# Editing a minibinder against a Gemmata response regulator

A lone histidine marks one edge of the binding site on this target, a response regulator from Gemmata, whose sequence here may cover just one domain. Beside it lies a largely nonpolar helix face, bordered by loops. The binder, a 64-residue minibinder, meets this surface with its second and third helices. All structures and binding outcomes here are computed, not measured.

Target sequence: MLAPVGSLVLVVDDDPAVRAVVSLMVTHLGHTALVATCGAEAVALAAERNPTAALLDVRMPGMDGPATLDALRAFDPAIQCAFLTGHPGEYAEGELYGRGAVAVLAKPVTLTTLGAALDRALSPVTV

Starting binder: PSMLEELRKLAEEGDAEEVIKLAQIYLQEVQKRAKENGDPEELREAIKEVERILKKVLAQDKNQ

The two are predicted to dock like this:
Amino acid sequence: MLAPVGSLVLVVDDDPAVRAVVSLMVTHLGHTALVATCGAEAVALAAERNPTAALLDVRMPGMDGPATLDALRAFDPAIQCAFLTGHPGEYAEGELYGRGAVAVLAKPVTLTTLGAALDRALSPVTV
Amino acid sequence: PSMLEELRKLAEEGDAEEVIKLAQIYLQEVQKRAKENGDPEELREAIKEVERILKKVLAQDKNQ
Repeated sequence: MLAPVGSLVLVVDDDPAVRAVVSLMVTHLGHTALVATCGAEAVALAAERNPTAALLDVRMPGMDGPATLDALRAFDPAIQCAFLTGHPGEYAEGELYGRGAVAVLAKPVTLTTLGAALDRALSPVTV
Repeated sequence: PSMLEELRKLAEEGDAEEVIKLAQIYLQEVQKRAKENGDPEELREAIKEVERILKKVLAQDKNQ
């Protein structure tokens, strides 16, 4: 009941290479990866499986990362998010953090930065 | 030597962070080539090989 080990982490990226590598890192860090290829699939999987955290690519065709976060939080306000970005300067970091992201990670993603982001996303609220 | 051969060699040394970084760079290059050539199978095969390599390296890292 208290302090479950490992969590369900949604990984959303339209790049199959990113999905494969990041999901393996999530599993290595002790969690279960759910992979989605787009924002719409991510929302459907989240409604079914109730992940605790989401790793969202910022730029995706159609429903982008920020829009996906908004959709996820419409039915799960507690879900925590870190964004993945492929290009330095492609976005205003303040906008991503303003949406409630706990971290913004540059690709290529490392175990160190992903681990820190998941620690923040899966930690109890710190006040 | 090809980037894949470098990746396999680096994976034998068990430096998980460096292997993960090189794997992502390798897949970016394969993805670019596969798109330019209209050959999506090349990327799928590369992903399978990278998955195999990373699973091995990450298993070694846990044993440390």

Each variant edits the running best, initially the starting binder, and is compared with it.

## K55I

Q: What happens when K55, on binder helix 3, becomes isoleucine?

A: Predicted binding is about unchanged. Either side chain rests against target L24, suggesting that lysine's carbon stem already supplies enough nonpolar surface. Binder D61 loses its packing against target H28. The edit is not kept.

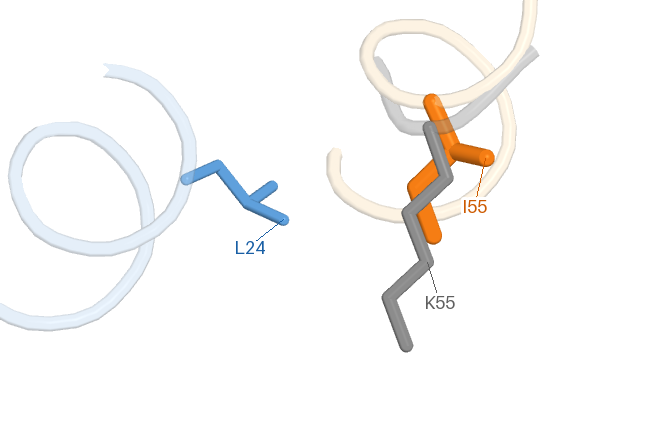
K55I beside target L24, with the old side chain gray, the new one orange and target residues blue. Dashes in these pictures mark polar contacts in a single prediction; the discussion ignores those that don't recur across predictions.

## Q24R

Q: How does arginine fare in place of Q24, on binder helix 2?

A: Computed binding drops sharply. Glutamine lies against target V21 and P108 and hydrogen-bonds to the backbone of target V109. With arginine, the binder cannot be placed reliably, perhaps because the longer, charged side chain does not fit there.

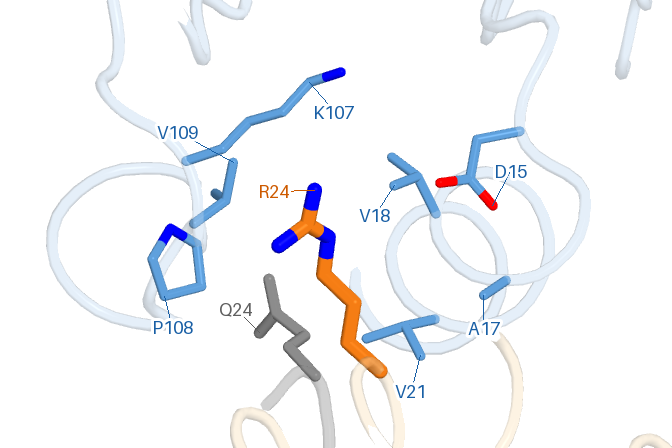
Q24R among target residues including V21, P108 and V109.

## E51A

Q: What does shortening E51 to alanine do on binder helix 3?

A: The variant is predicted to bind more weakly. Glutamate covers target A20 and L24, whereas alanine only grazes L24. The cost probably comes from that lost coverage.

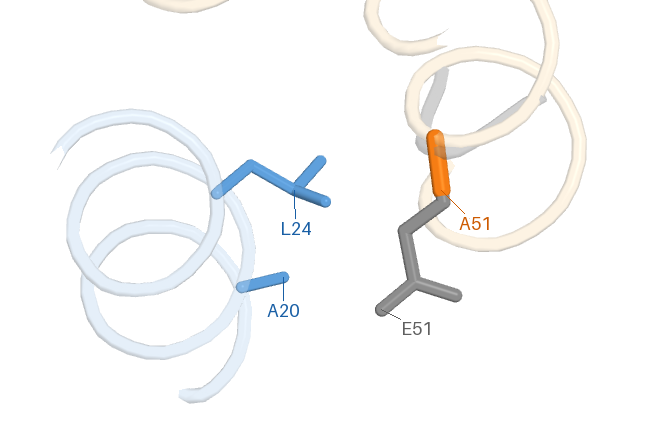
E51A with target A20 and L24.

## V50A

Q: And alanine in place of the neighboring binder V50?

A: It ranks about level and is not adopted. Valine only brushes target V21, so little is lost when alanine makes no lasting contact. Elsewhere, binder K21 settles against target P108, while binder D61 loses its packing against target H28.

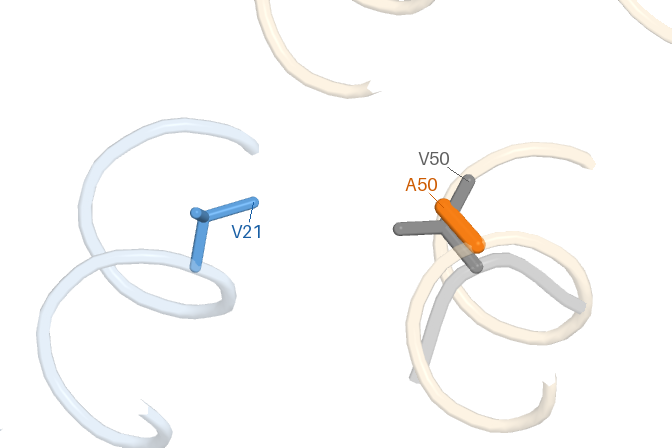
V50A near target V21.

## E17M/Q31Y

Q: What follows from methionine at 17 and tyrosine at 31, both on binder helix 2?

A: The pair is expected to reduce affinity greatly, and no dependable binding arrangement emerges. Binder E17 lies against target L111 and hydrogen-bonds to the L111 and T112 backbone and the T112 side chain. Binder Q31 only skims target D15 and P16. Methionine cannot reproduce glutamate's bonds, a plausible cause, but the tyrosine may also contribute.

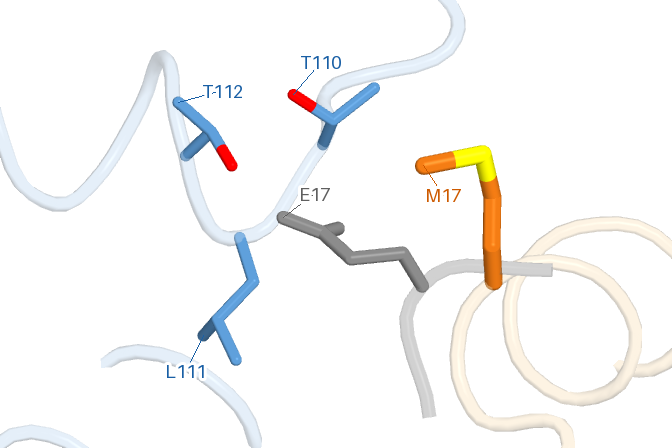
E17M beside target T110, L111 and T112.

## Q24L

Q: How does leucine do at binder position 24?

A: Computed binding goes down. Leucine keeps the contact with target V21 but loses target P108 and the hydrogen bond to the V109 backbone. Together with Q24R, this suggests that the spot suits glutamine's particular length and polar amide.

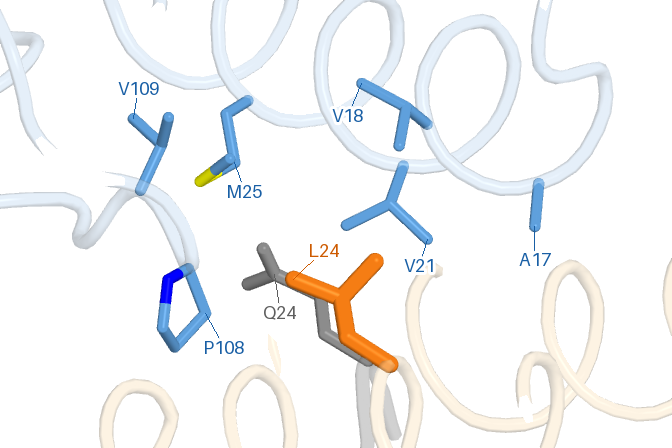
Q24L among target residues including V21, P108 and V109.

## E17K/L27I

Q: What if binder helix 2 carries lysine at 17 and isoleucine at 27?

A: The variant ranks far lower, and its placement on the target is uncertain. Lysine cannot accept hydrogen bonds from the target's L111 and T112 backbone as glutamate can. Isoleucine's branching could also disturb the contact that binder L27 makes with target A17, so neither edit can be blamed alone.

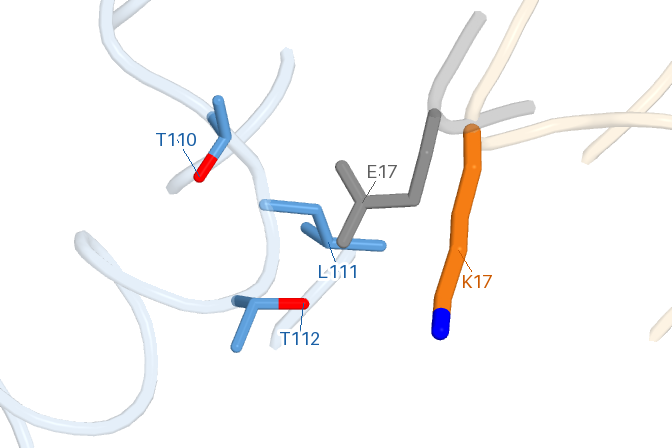
E17K beside target T110, L111 and T112.

## L58Y/D61Q

Q: What do tyrosine at 58 and glutamine at 61 do, late in binder helix 3?

A: Predicted binding is much weaker, with no trustworthy model of the complex. Binder L58 normally nestles against target L24 and H28, while binder D61 touches and hydrogen-bonds to H28. Both edits alter the histidine's partners, and this variant cannot separate their effects.

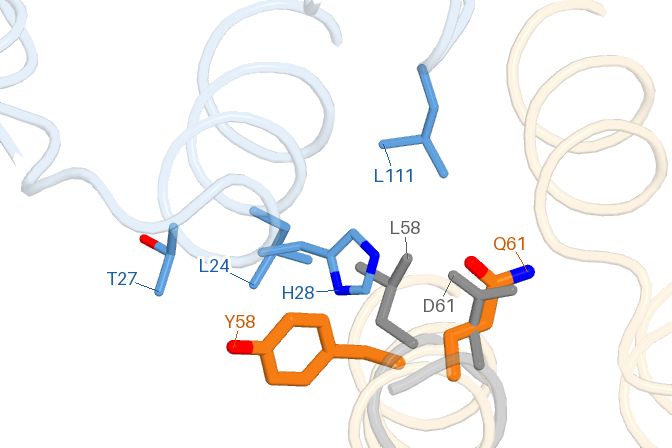
L58Y/D61Q laid onto the earlier design's pose, with target L24, T27, H28 and L111.

## K21V

Q: What happens when K21, on binder helix 2, becomes valine?

A: The variant is predicted to bind more tightly. Lysine hardly reaches target P108, while valine sits against it. A compact hydrophobic side chain probably suits the proline ring better than a flexible, charged one. K21V is carried forward into the running best.

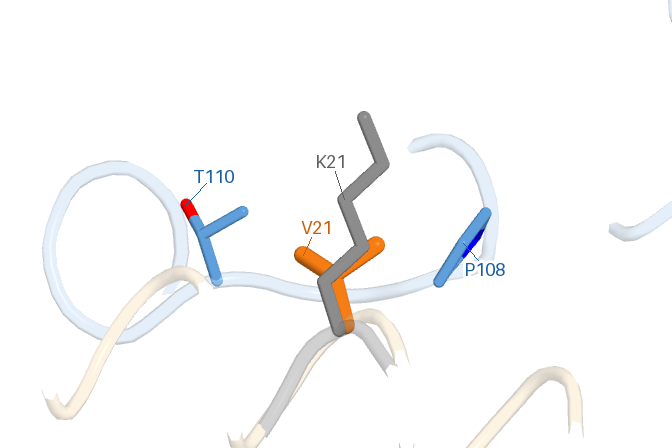
K21V with target P108 and T110.

## E51Y/L58Y

Q: How do tyrosines at 51 and 58 fare on binder helix 3?

A: Computed binding falls steeply, and the binder has no convincing position on the target. The original residues both touch target L24, with binder E51 also reaching target A20 and binder L58 reaching target H28. The rings may crowd this face, though either alone could be responsible.

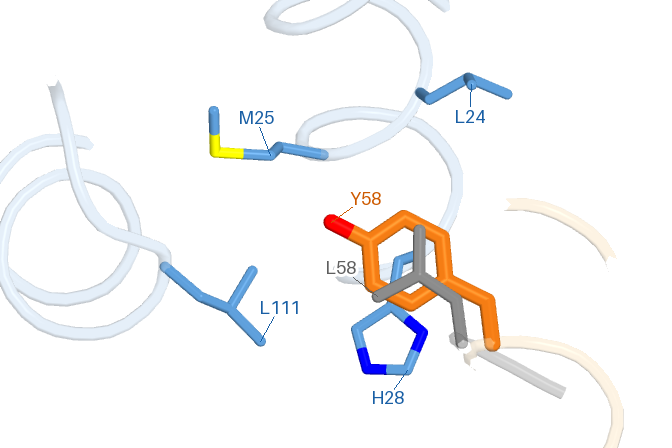
L58Y with target L24, M25, H28 and L111.

## E17D/L54I

Q: What about aspartate at 17 on binder helix 2, with isoleucine at 54 on helix 3?

A: Expected affinity stays about the same. Aspartate preserves glutamate's contacts with target T110 and L111 and its hydrogen bonds to L111 and T112, consistent with the carboxylate being what matters. Isoleucine, like leucine, covers target V21 and L24. Binder I20 loses touch with target L111, and the running best stands.

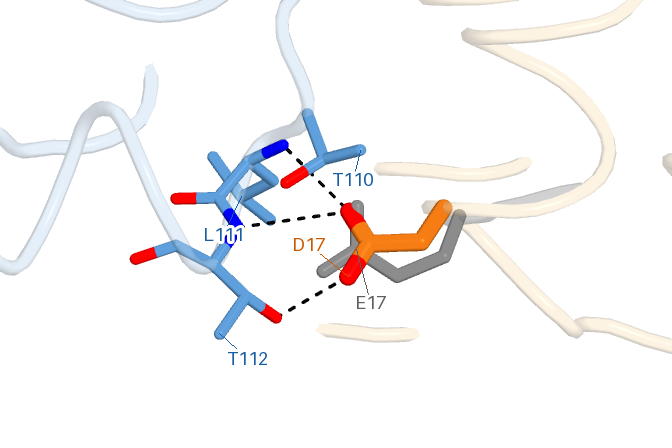
E17D beside target T110, L111 and T112.

## L58Y

Q: What does tyrosine at binder position 58 do by itself?

A: It is expected to reduce affinity greatly. Tyrosine still touches target L24 and H28, and binder E17 loses contact with target T110, which hardly explains so large a drop. This edit could by itself account for both earlier pairs containing it.

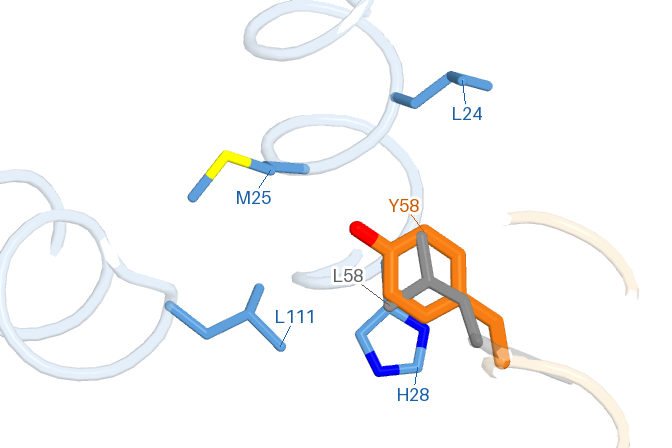
L58Y with target L24, M25, H28 and L111.

## E51K

Q: What does reversing the charge at binder position 51 do?

A: Computed binding holds roughly steady, and the edit is not kept. Lysine covers target A20 and L24 as glutamate does. Given the result for alanine, length appears to matter more here than charge.

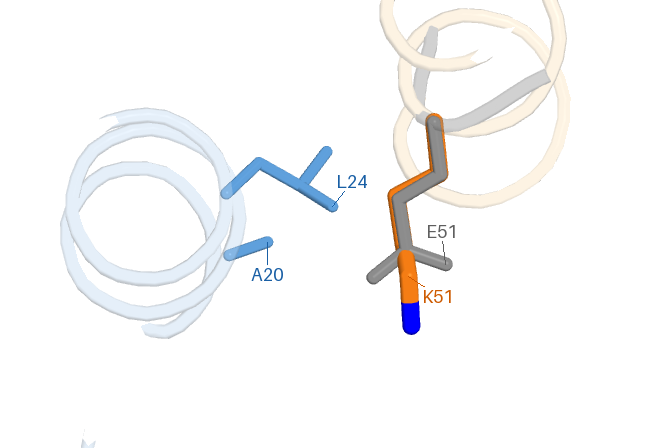
E51K with target A20 and L24.

## Q31K/E42M

Q: What comes of lysine at 31 on binder helix 2, with methionine at 42 on helix 3?

A: The pair is expected to enhance affinity. In the running best, binder Q31 hydrogen-bonds to target D15. Lysine lies against that aspartate and forms a salt bridge, and binder Q28 gains a hydrogen bond to it. Binder position 42 makes no lasting target contact before or after. The charge pairing is the likelier explanation, but neither edit is tested alone. Both join the running best.

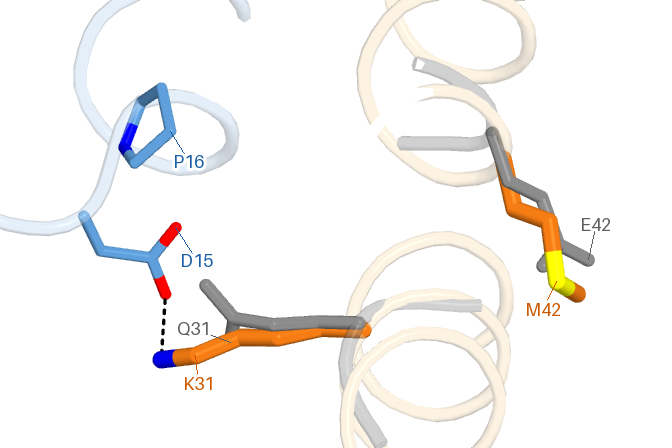
Q31K/E42M with target D15 and P16.

## L27F/L58G

Q: What if the binder takes phenylalanine at 27 and glycine at 58?

A: The variant is predicted to bind far more weakly. Phenylalanine adds target V21 to leucine's contact with A17, while glycine gives up target L24 and H28. The binder shifts: its I20 now meets target L24 and H28, and its L43 meets target A17. Binder E17 loses target T110 and its hydrogen bonds to the L111 and T112 backbone. The new contacts apparently cannot compensate, and either edit may drive the shift.

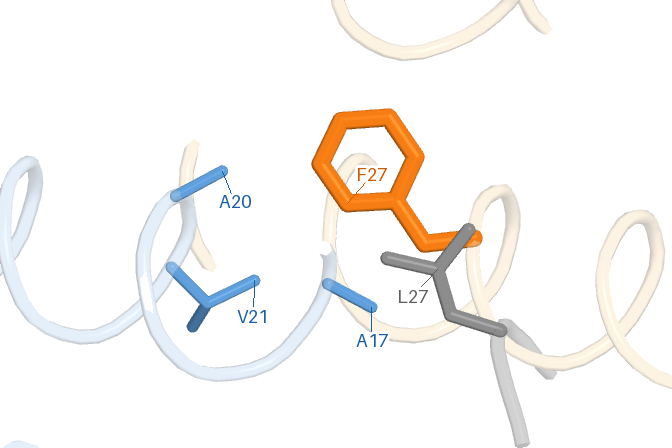
L27F with target A17, A20 and V21.

## V50R

Q: How does arginine do at binder position 50?

A: It ranks much lower. Where valine only grazes target V21, arginine touches target A17 and hydrogen-bonds to its backbone. However, binder Q24 loses packing against target V109, binder Q28 its bond to target D15, and binder K31 its packing against D15. Since alanine is tolerated, arginine's bulk or charge probably disturbs the surrounding interface.

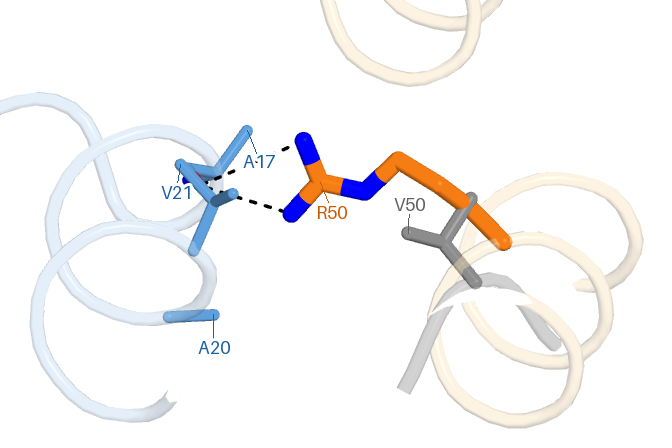
V50R with target A17, A20 and V21.

## L58K

Q: What does lysine do at binder position 58?

A: Computed binding goes down sharply. Lysine still touches target H28 and adds a hydrogen bond to the target's T27 backbone, but it leaves L24. Binder Q24 also loses packing against target V109. The polar bond seems a poor trade for leucine's nonpolar fit.

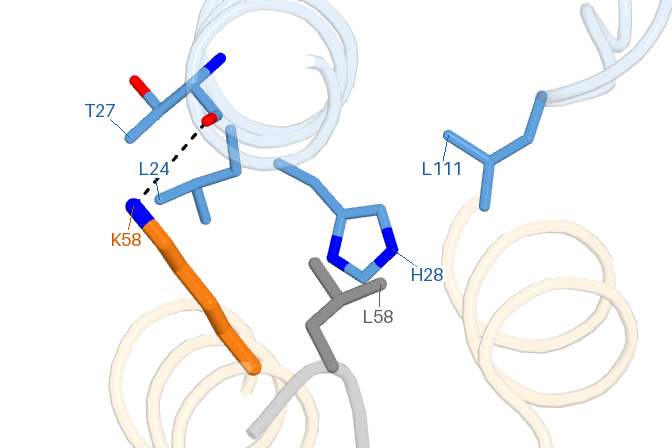
L58K with target L24, T27, H28 and L111.

## L43Y

Q: What happens when L43, on binder helix 3, becomes tyrosine?

A: The ranking is essentially unchanged. Leucine only skims target P16 and A17, while tyrosine lies against both and hydrogen-bonds to target D15. Meanwhile, binder V21 loses packing against target P108, as does binder K31 against target D15. Gains and losses may cancel, and the edit is not kept.

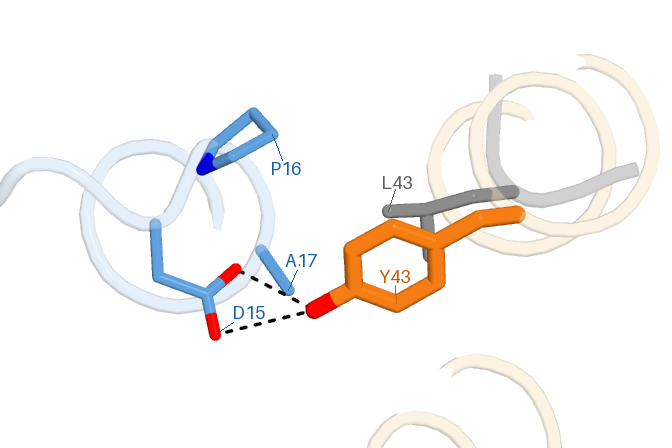
L43Y with target D15, P16 and A17.

## L58N/D61L

Q: How does the binder fare with asparagine at 58 and leucine at 61?

A: Predicted binding is far weaker. Asparagine touches target H28 and hydrogen-bonds to it and to the target's L24 backbone, but loses leucine's packing against L24. The new binder L61 touches target H28 without aspartate's hydrogen bond, and binder E17 loses contact with target T110. The result fits a preference for leucine at 58, though D61L may share the blame.

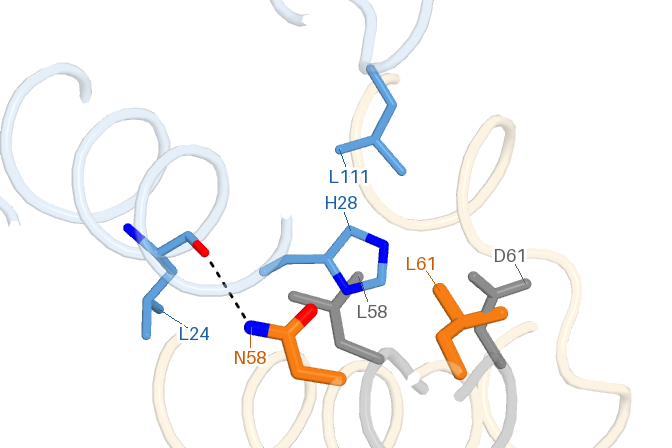
L58N/D61L with target L24, H28 and L111.

## What this target wants from a binder

The best design overall carries K21V/Q31K/E42M. It ranks higher than the starting binder, and its interface is predicted with confidence.

Final binder: PSMLEELRKLAEEGDAEEVIVLAQIYLQEVKKRAKENGDPEMLREAIKEVERILKKVLAQDKNQ

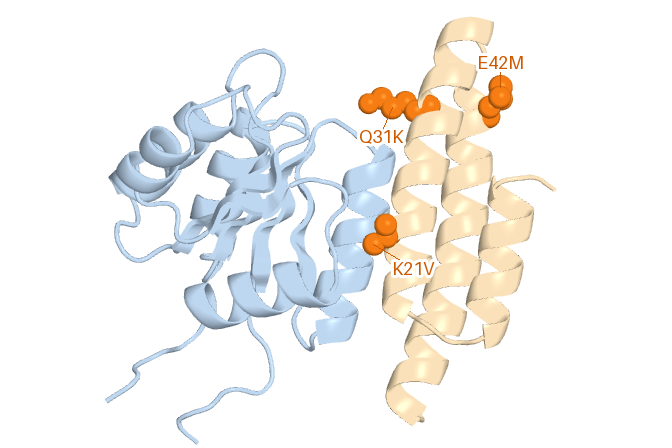
The whole final complex, with the target pale blue, the binder pale orange and side chains that differ from the start as orange spheres.

On binder helix 2, the predictions favor glutamine at 24, bonded to the target's V109 backbone, and a compact hydrophobic residue at 21, against target P108. They also appear to favor a carboxylate at 17, facing target L111 and T112, and lysine at 31, paired with target D15, although both conclusions rest on combined edits. Binder I20 and L27 supply nonpolar contacts with target M25 and L111, and with A17, respectively.

On binder helix 3, the predictions favor leucine at 58, against target L24 and H28, with binder D61 and K62 also meeting the histidine. Position 51 does best with a long side chain of either charge, 54 accepts leucine or isoleucine, and 50 should stay small. Binder I47 covers target P16 and A17, while 43 and 55 tolerate the replacements tried.

The predictions argue against replacing binder Q24 or L58, trimming E51 to alanine, or putting arginine at 50. An added hydrogen bond brings no predicted gain when it comes at the expense of existing packing.